# Editing a nanobody against archaeal ribosomal protein L18e

The starting design is a 115-residue nanobody directed at archaeal 50S ribosomal protein L18e. All structures and binding effects here are computed, and only experiments could confirm them.

Target: MKEKKENKNSKSAFWERAFSLLQKPRRSKKGMNLSRLSSITKEGDTVLVTDKLLGSGKMTHKLTIACDRFSASASALLKKAGCKVQSIAQLRKENPKGTGVMLVK

Starting design: QVQLQESGGGLVQAGGSLRLSCAASGSISDFAYYTWYRQAPGKQREWVATMFSDGTTNYASSVEGRFTLSRDNAKNTVYLQMNSLKPEDTAVYYCNLRQDGDDYWGQGTQVTVSS

Backbone model:
């Protein structure tokens, strides 16, 4: 299995919802600023952000954040706050079922 | 900028098979996701399957075990093999490739499954 491109079928209600949100048109999304992200999360949360993360506002606690679209300033500020910043593909590899991941839109 | 063209759709009887192709105008090796969506008349577009760059693949529960997503980087083409087709699989099927938040979509190919 390690060398094959074809994998066993994998069911996940989380990933089905995540990919449904990721396909939404970008013009219907205004972006997620760091203060808003901070206000809806708590220390130690793992989150998947389906919108672009913007470098405005302030992150006040540590998160594990998966997102496809960061501004350069957002990525830097999140790392300064001690957050683990990663791609959505990396989150899928580490958490195939999406267990305990908060889906943020 | 990459342009995508789906093909391989058509009319097929229930229980039949079709293979959809999504041909890209350039390299597909650097995308994070390779996804198929479908949209039936009067319904919202729904997710069908996604392959990540490392080849791991997720499927919607409605197609699990019947559909197989694959790709051929040398031919710049993504495939959806659809077996045991049902009338509820009738839809326009769209190919979507995504890299760093950039979306690329094809125009869609019609699949019609008669009972």
């Amino acid at each position: 299995m390690k060398e094959k491109k074809e994998n066993k079928n994998s069911k996940s209600a989380f990933w089905e919802r995540a990919f449904s949100l990721l396909q939404k048109p970008r013009r219907s999304k205004k972006g997620m600023n760091l203060s808003r992200l901070s206000s809806i999360t708590k220390e130690g949360d793992t989150v998947l952000v389906t919108d672009k993360l913007l470098g405005s506002g302030k992150m006040t606690h540590k998160l594990t954040i998966a997102c496809d679209r960061f501004s350069a300033s957002a990525s830097a500020l999140l790392k300064k706050a001690g957050c683990k910043v990663q791609s959505i593909a990396q989150l899928r590899k580490e958490n195939p079922k999406g267990t305990g991941v908060m889906l943020v839109k | 900028q990459v342009q995508l063209q789906e093909s391989g759709g058509g009319l097929v009887q229930a229980g039949g098979s079709l293979r959809l192709s999504c041909a890209a105008s350039g390299s597909i090796s650097d995308f994070a996701y390779y996804t198929w969506y479908r949209q039936a008349p009067g319904k919202q577009r729904e997710w069908v399957a996604t392959m990540f760059s490392d080849g791991t693949t997720n499927y919607a529960s409605s197609v699990e075990g019947r559909f197989t997503l694959s790709r051929d980087n040398a031919k710049n083409t993504v495939y959806l093999q659809m077996n045991s087709l049902k009338p509820e699989d009738t839809a326009v099927y769209y190919c979507n490739l995504r890299q760093d938040g950039d979306d690329y979509w094809g125009q869609g190919t019609q699949v019609t499954v008669s009972s």

Numbering runs sequentially along each chain, without an antibody scheme. The binder's Y33, W47, T50 and F52 gather around F19 on a target helix, while its framework residues Y37, R45 and W105 meet target Q23. In the binder's loops, CDR2 reaches target R92, and CDR3 reaches target L22 and R26. Each mutant is compared with the parent, the best design so far.

## Mutant 1

Is the N58→H mutant, edited in CDR2, predicted to bind worse than the parent?

Result: No, they are comparable, and the parent stays. Histidine trades a hydrogen bond to target R92 for packing against target W15 and R92. The pose shifts, bringing binder T56 against R92 but separating binder R98 and W105 from target L22 and Q23. Gains and losses may cancel.

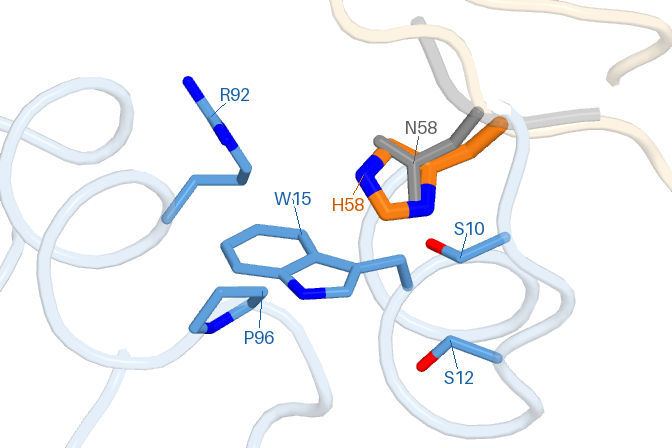
N58→H near target W15 and R92, with the old side chain gray, the new one orange and target residues blue. These views use one predicted model apiece and draw its polar contacts as dashes; the text counts only contacts that most of the models share.

## Mutant 2

N58→Y would impair predicted recognition of the target. True?

Result: Not true; modelled recognition improves greatly, and the edit is kept. Where asparagine bonds to target R92, tyrosine packs against target S10, S12, W15, F19 and R92 and hydrogen-bonds to the backbone of P96. The pose shifts, and binder D54 gains a salt bridge to R92, although binder Y33 and W105 lose packing. A large ring with a polar tip seems well suited to this site.

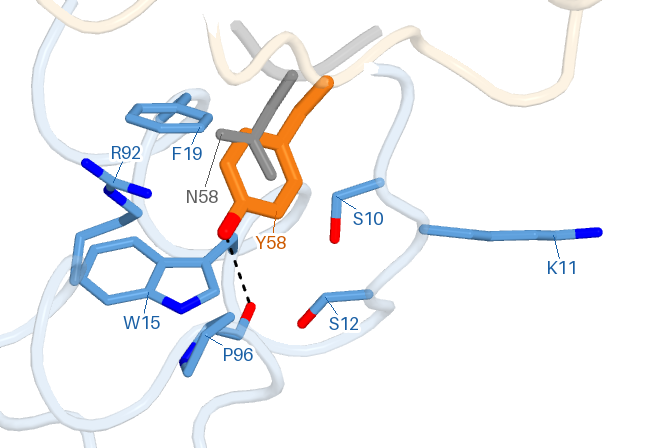
N58→Y among target S10, S12, W15, F19, R92 and P96.

## Mutant 3

True or false: the Y58→R mutant would outperform the parent in predicted binding.

Result: False, it falls far behind and is dropped. No reliable pose emerges. Flexible, charged arginine probably cannot replace the ring's packing on target W15 and F19, and target R92 may repel it.

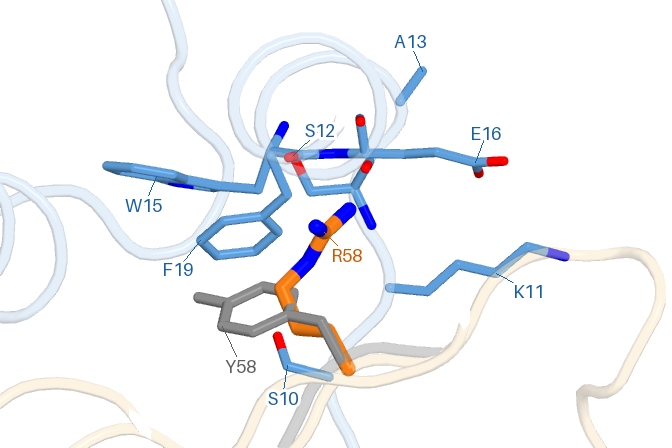
Y58→R laid onto the parent's pose, near target S12, W15 and F19.

## Mutant 4

Would D54→G, in CDR2, be a step backward in the model?

Result: Yes, predicted binding worsens sharply, so D54 stays. Glycine removes the salt bridge to target R92 and may also loosen the loop. The mutant's placement is too uncertain to separate these explanations.

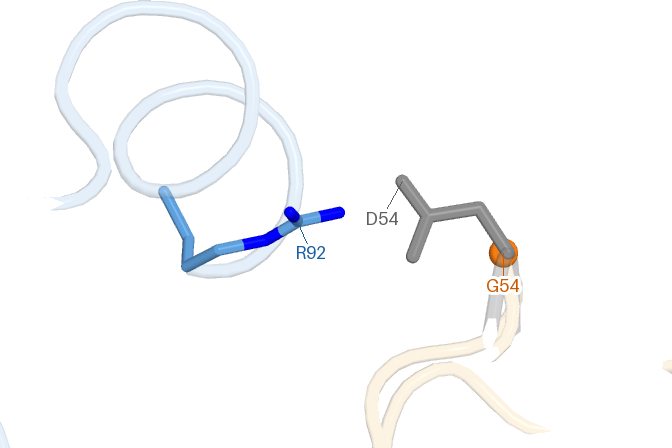
D54→G overlaid on the parent's pose, beside target R92.

## Mutant 5

With T56→D in CDR2, is the binder expected to hold the target as well as before?

Result: Yes, about as well, and the parent stays. Aspartate still packs against target R92 and turns threonine's hydrogen bond into a salt bridge. However, binder G55 and T57 lose backbone hydrogen bonds to target K8, perhaps offsetting the added attraction.

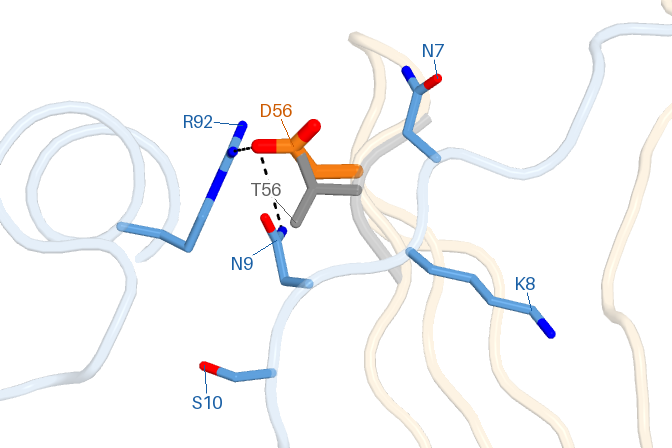
T56→D near target N7, K8 and R92.

## Mutant 6

Does F52→Q, in CDR2, help or harm predicted binding?

Result: It harms it badly and is discarded. Phenylalanine lies against target F19, A89 and R92, spanning two helices. Polar glutamine likely covers this largely nonpolar patch poorly, and the mutant has no dependable pose.

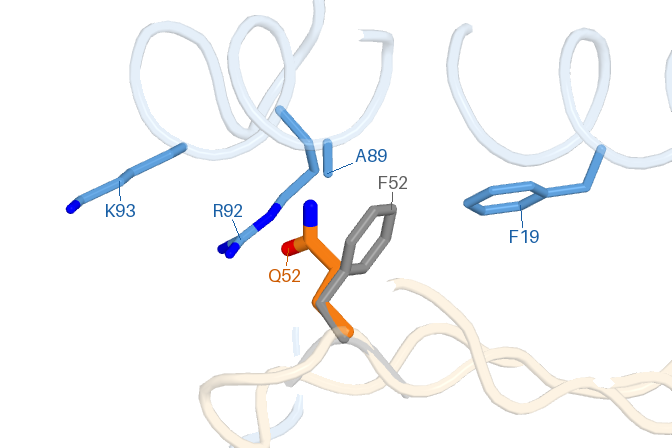
F52→Q laid onto the parent's pose, near target F19, A89 and R92.

## Mutant 7

Is the F52→Y mutant computed to bind worse than the parent?

Result: Yes, far worse, so F52 remains. Tyrosine adds only a hydroxyl to the ring that meets target F19, A89 and R92, yet the pose becomes uncertain. The site may lack room or a bonding partner for a polar group.

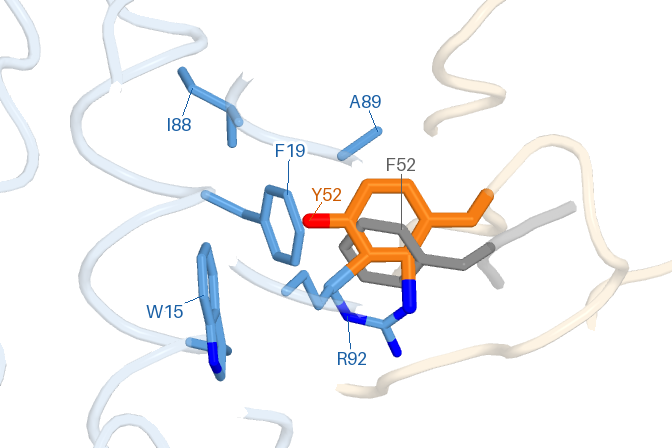
F52→Y among target W15, F19, I88, A89 and R92.

## Mutant 8

Y58→T would impair modelled recognition of the target. True?

Result: True, predicted recognition suffers greatly, and Y58 stays. No convincing pose is found. Threonine has a hydroxyl but is probably too short to cover target W15 and F19 or reach the backbone of P96.

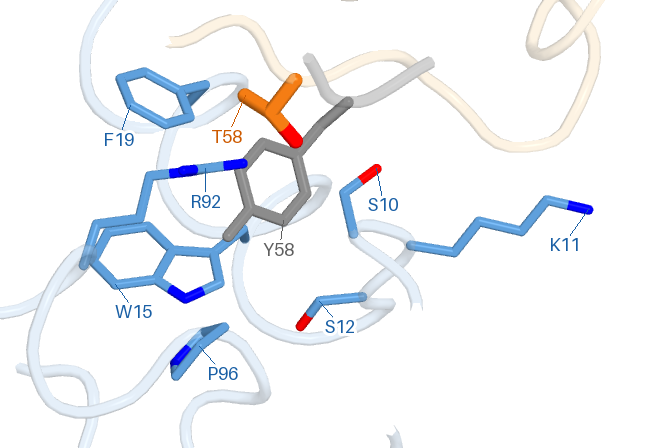
Y58→T near target W15, F19, R92 and P96.

## Mutant 9

True or false: the T56→Y mutant is expected to outperform the parent.

Result: True, it is predicted to bind better and becomes the parent. Tyrosine gives up threonine's hydrogen bond to target R92 but packs against both R92 and P96. Binder Y58 also gains packing on P96, and binder G101 bonds to target R26. The broader packing seems to outweigh lost hydrogen bonds to target K8 and Q23, and the approach of binder R98 to like-charged target K29.

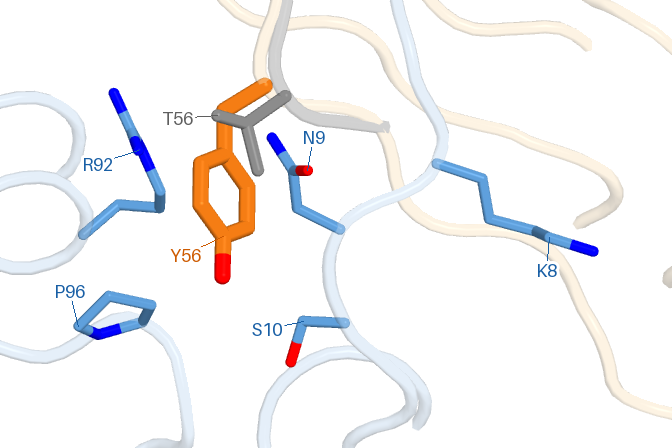
T56→Y beside target K8, S10, R92 and P96.

## Mutant 10

Would Y56→N be a step backward for predicted binding?

Result: Yes, computed binding worsens, so Y56 stays. Asparagine touches target R92 but no longer reaches P96. Binder T57 gains backbone hydrogen bonds to target K8 and S10, apparently too little to replace the ring.

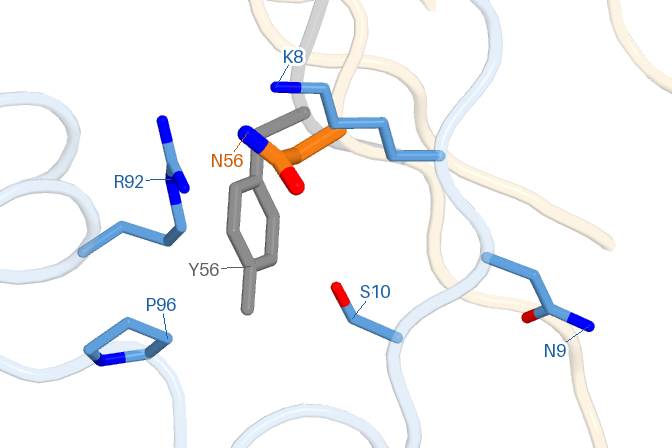
Y56→N near target K8, S10, R92 and P96.

## Mutant 11

With D100→P in CDR3, does the modelled binder hold on as well as before?

Result: Yes, and even better in the prediction, so the edit is carried forward. Aspartate only grazes D68 in a target loop, whereas proline packs against it. Binder G101 exchanges its bond to target R26 for a backbone bond with D68, and binder T57 bonds to target K8. Proline may help by removing a negative charge near D68 and stiffening CDR3.

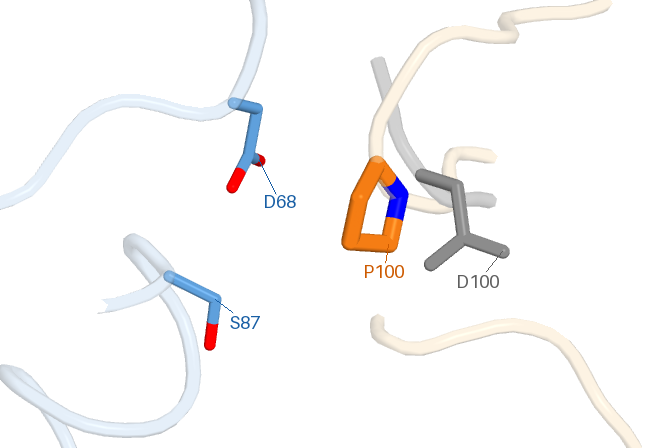
D100→P beside target D68 and S87.

## Mutant 12

Does Y56→K help or harm computed binding?

Result: It harms it, and the parent stays. Tyrosine in this parent rests on target K8, S10, R92 and P96, while lysine touches only R92. Binder Y58 also leaves target F19, though binder Y33 gains that contact. Reduced packing and a positive charge beside R92 are plausible causes.

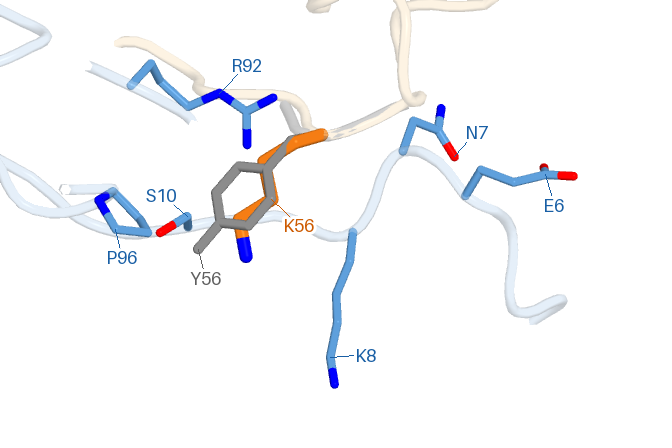
Y56→K near target K8, S10, R92 and P96.

## Mutant 13

Is the G101→T mutant, edited in CDR3, expected to bind worse than the parent?

Result: Yes, worse, so G101 remains. Glycine's backbone bonds to that of target D68, but threonine makes no lasting contact. Binder P100 also leaves D68, and binder R98 stops packing on target L22. The loop may need a backbone shape that glycine adopts more easily.

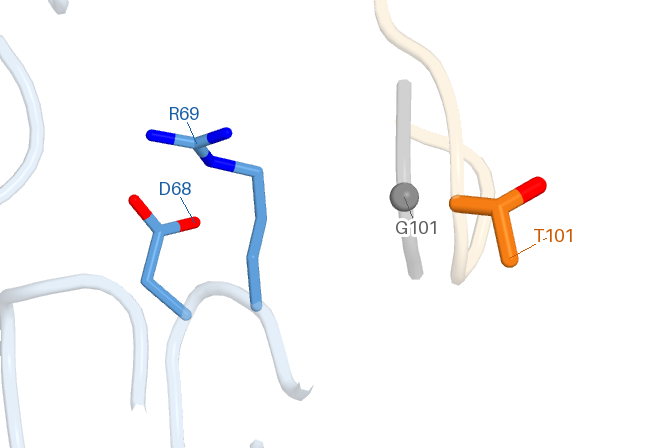
G101→T near target D68 and R69.

## Mutant 14

Y56→Q would impair predicted recognition. True?

Result: True, modelled recognition is severely impaired, and the edit is dropped. Glutamine keeps packing on target K8 and R92 but loses S10 and P96. That fits a preference for the ring, although the contacts do not explain why it fares so poorly.

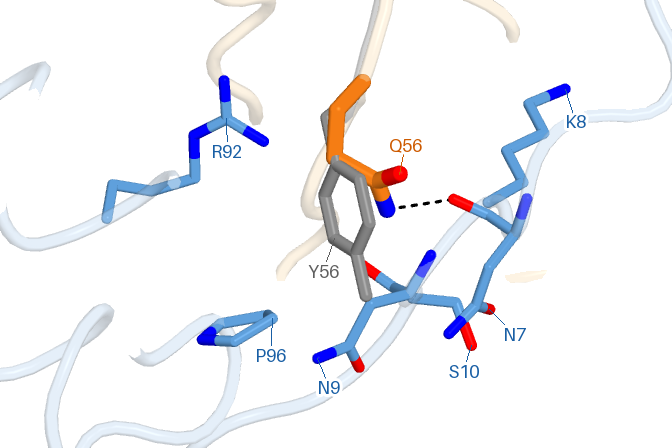
Y56→Q among target K8, S10, R92 and P96.

## Mutant 15

True or false: the Y58→N mutant would outperform the parent in computed binding.

Result: False, it does far worse, and the parent stays. Restoring the original asparagine leaves no trustworthy pose. The edits at binder positions 56 and 100 apparently cannot make up for losing the ring against target W15 and F19.

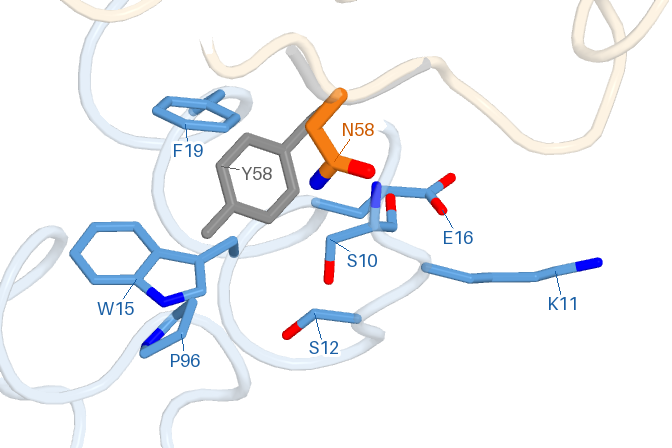
Y58→N overlaid on the parent's pose, near target W15, F19 and P96.

## Mutant 16

Would T50→L, in CDR2, be a step backward in the model?

Result: Yes, predicted binding drops steeply, so T50 stays. Threonine packs against target F19, and with leucine the complex cannot be placed reliably. The larger side chain may crowd a space already bordered by binder W47 and F52.

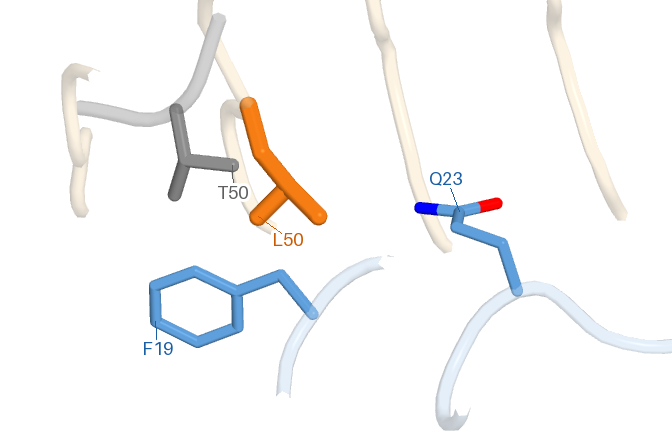
T50→L laid onto the parent's pose, near target F19 and Q23.

## What the target wants

The best design is mutant 11, carrying N58→Y, T56→Y and D100→P. It has a confidently modelled interface and is predicted to bind far better than the starting design.

Final design: QVQLQESGGGLVQAGGSLRLSCAASGSISDFAYYTWYRQAPGKQREWVATMFSDGYTYYASSVEGRFTLSRDNAKNTVYLQMNSLKPEDTAVYYCNLRQPGDDYWGQGTQVTVSS

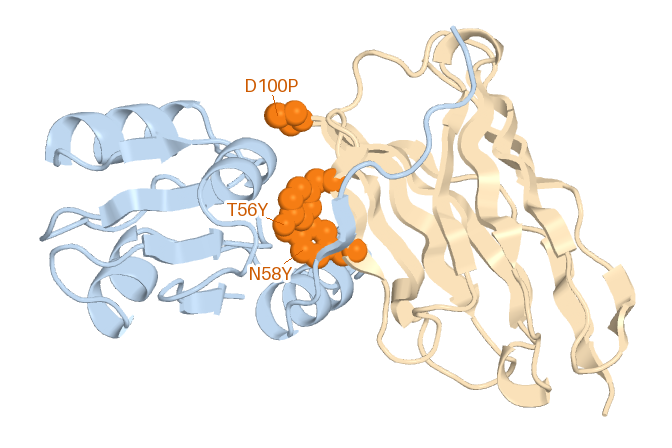
The final complex, with the target pale blue, the binder pale orange and side chains that differ from the start as orange spheres.

The predictions favor an aromatic CDR2 wrapped around target F19 and R92. On the binder, position 58 prefers tyrosine, which covers target W15 and F19 and bonds to the P96 backbone. Position 56 also prefers tyrosine, the only residue tried there that reaches P96. Position 52 favors phenylalanine, position 50 compact threonine, and position 54 an aspartate to pair with R92. In CDR3, proline at 100 and glycine at 101 suit target D68. The binder's framework contacts with target F19 and Q23 persist, but no edit tests them.

The same predictions argue against short or positively charged residues at binder position 58, amides or lysine at 56, and polar groups at 52. They also disfavor leucine at 50, glycine at 54 and threonine at 101.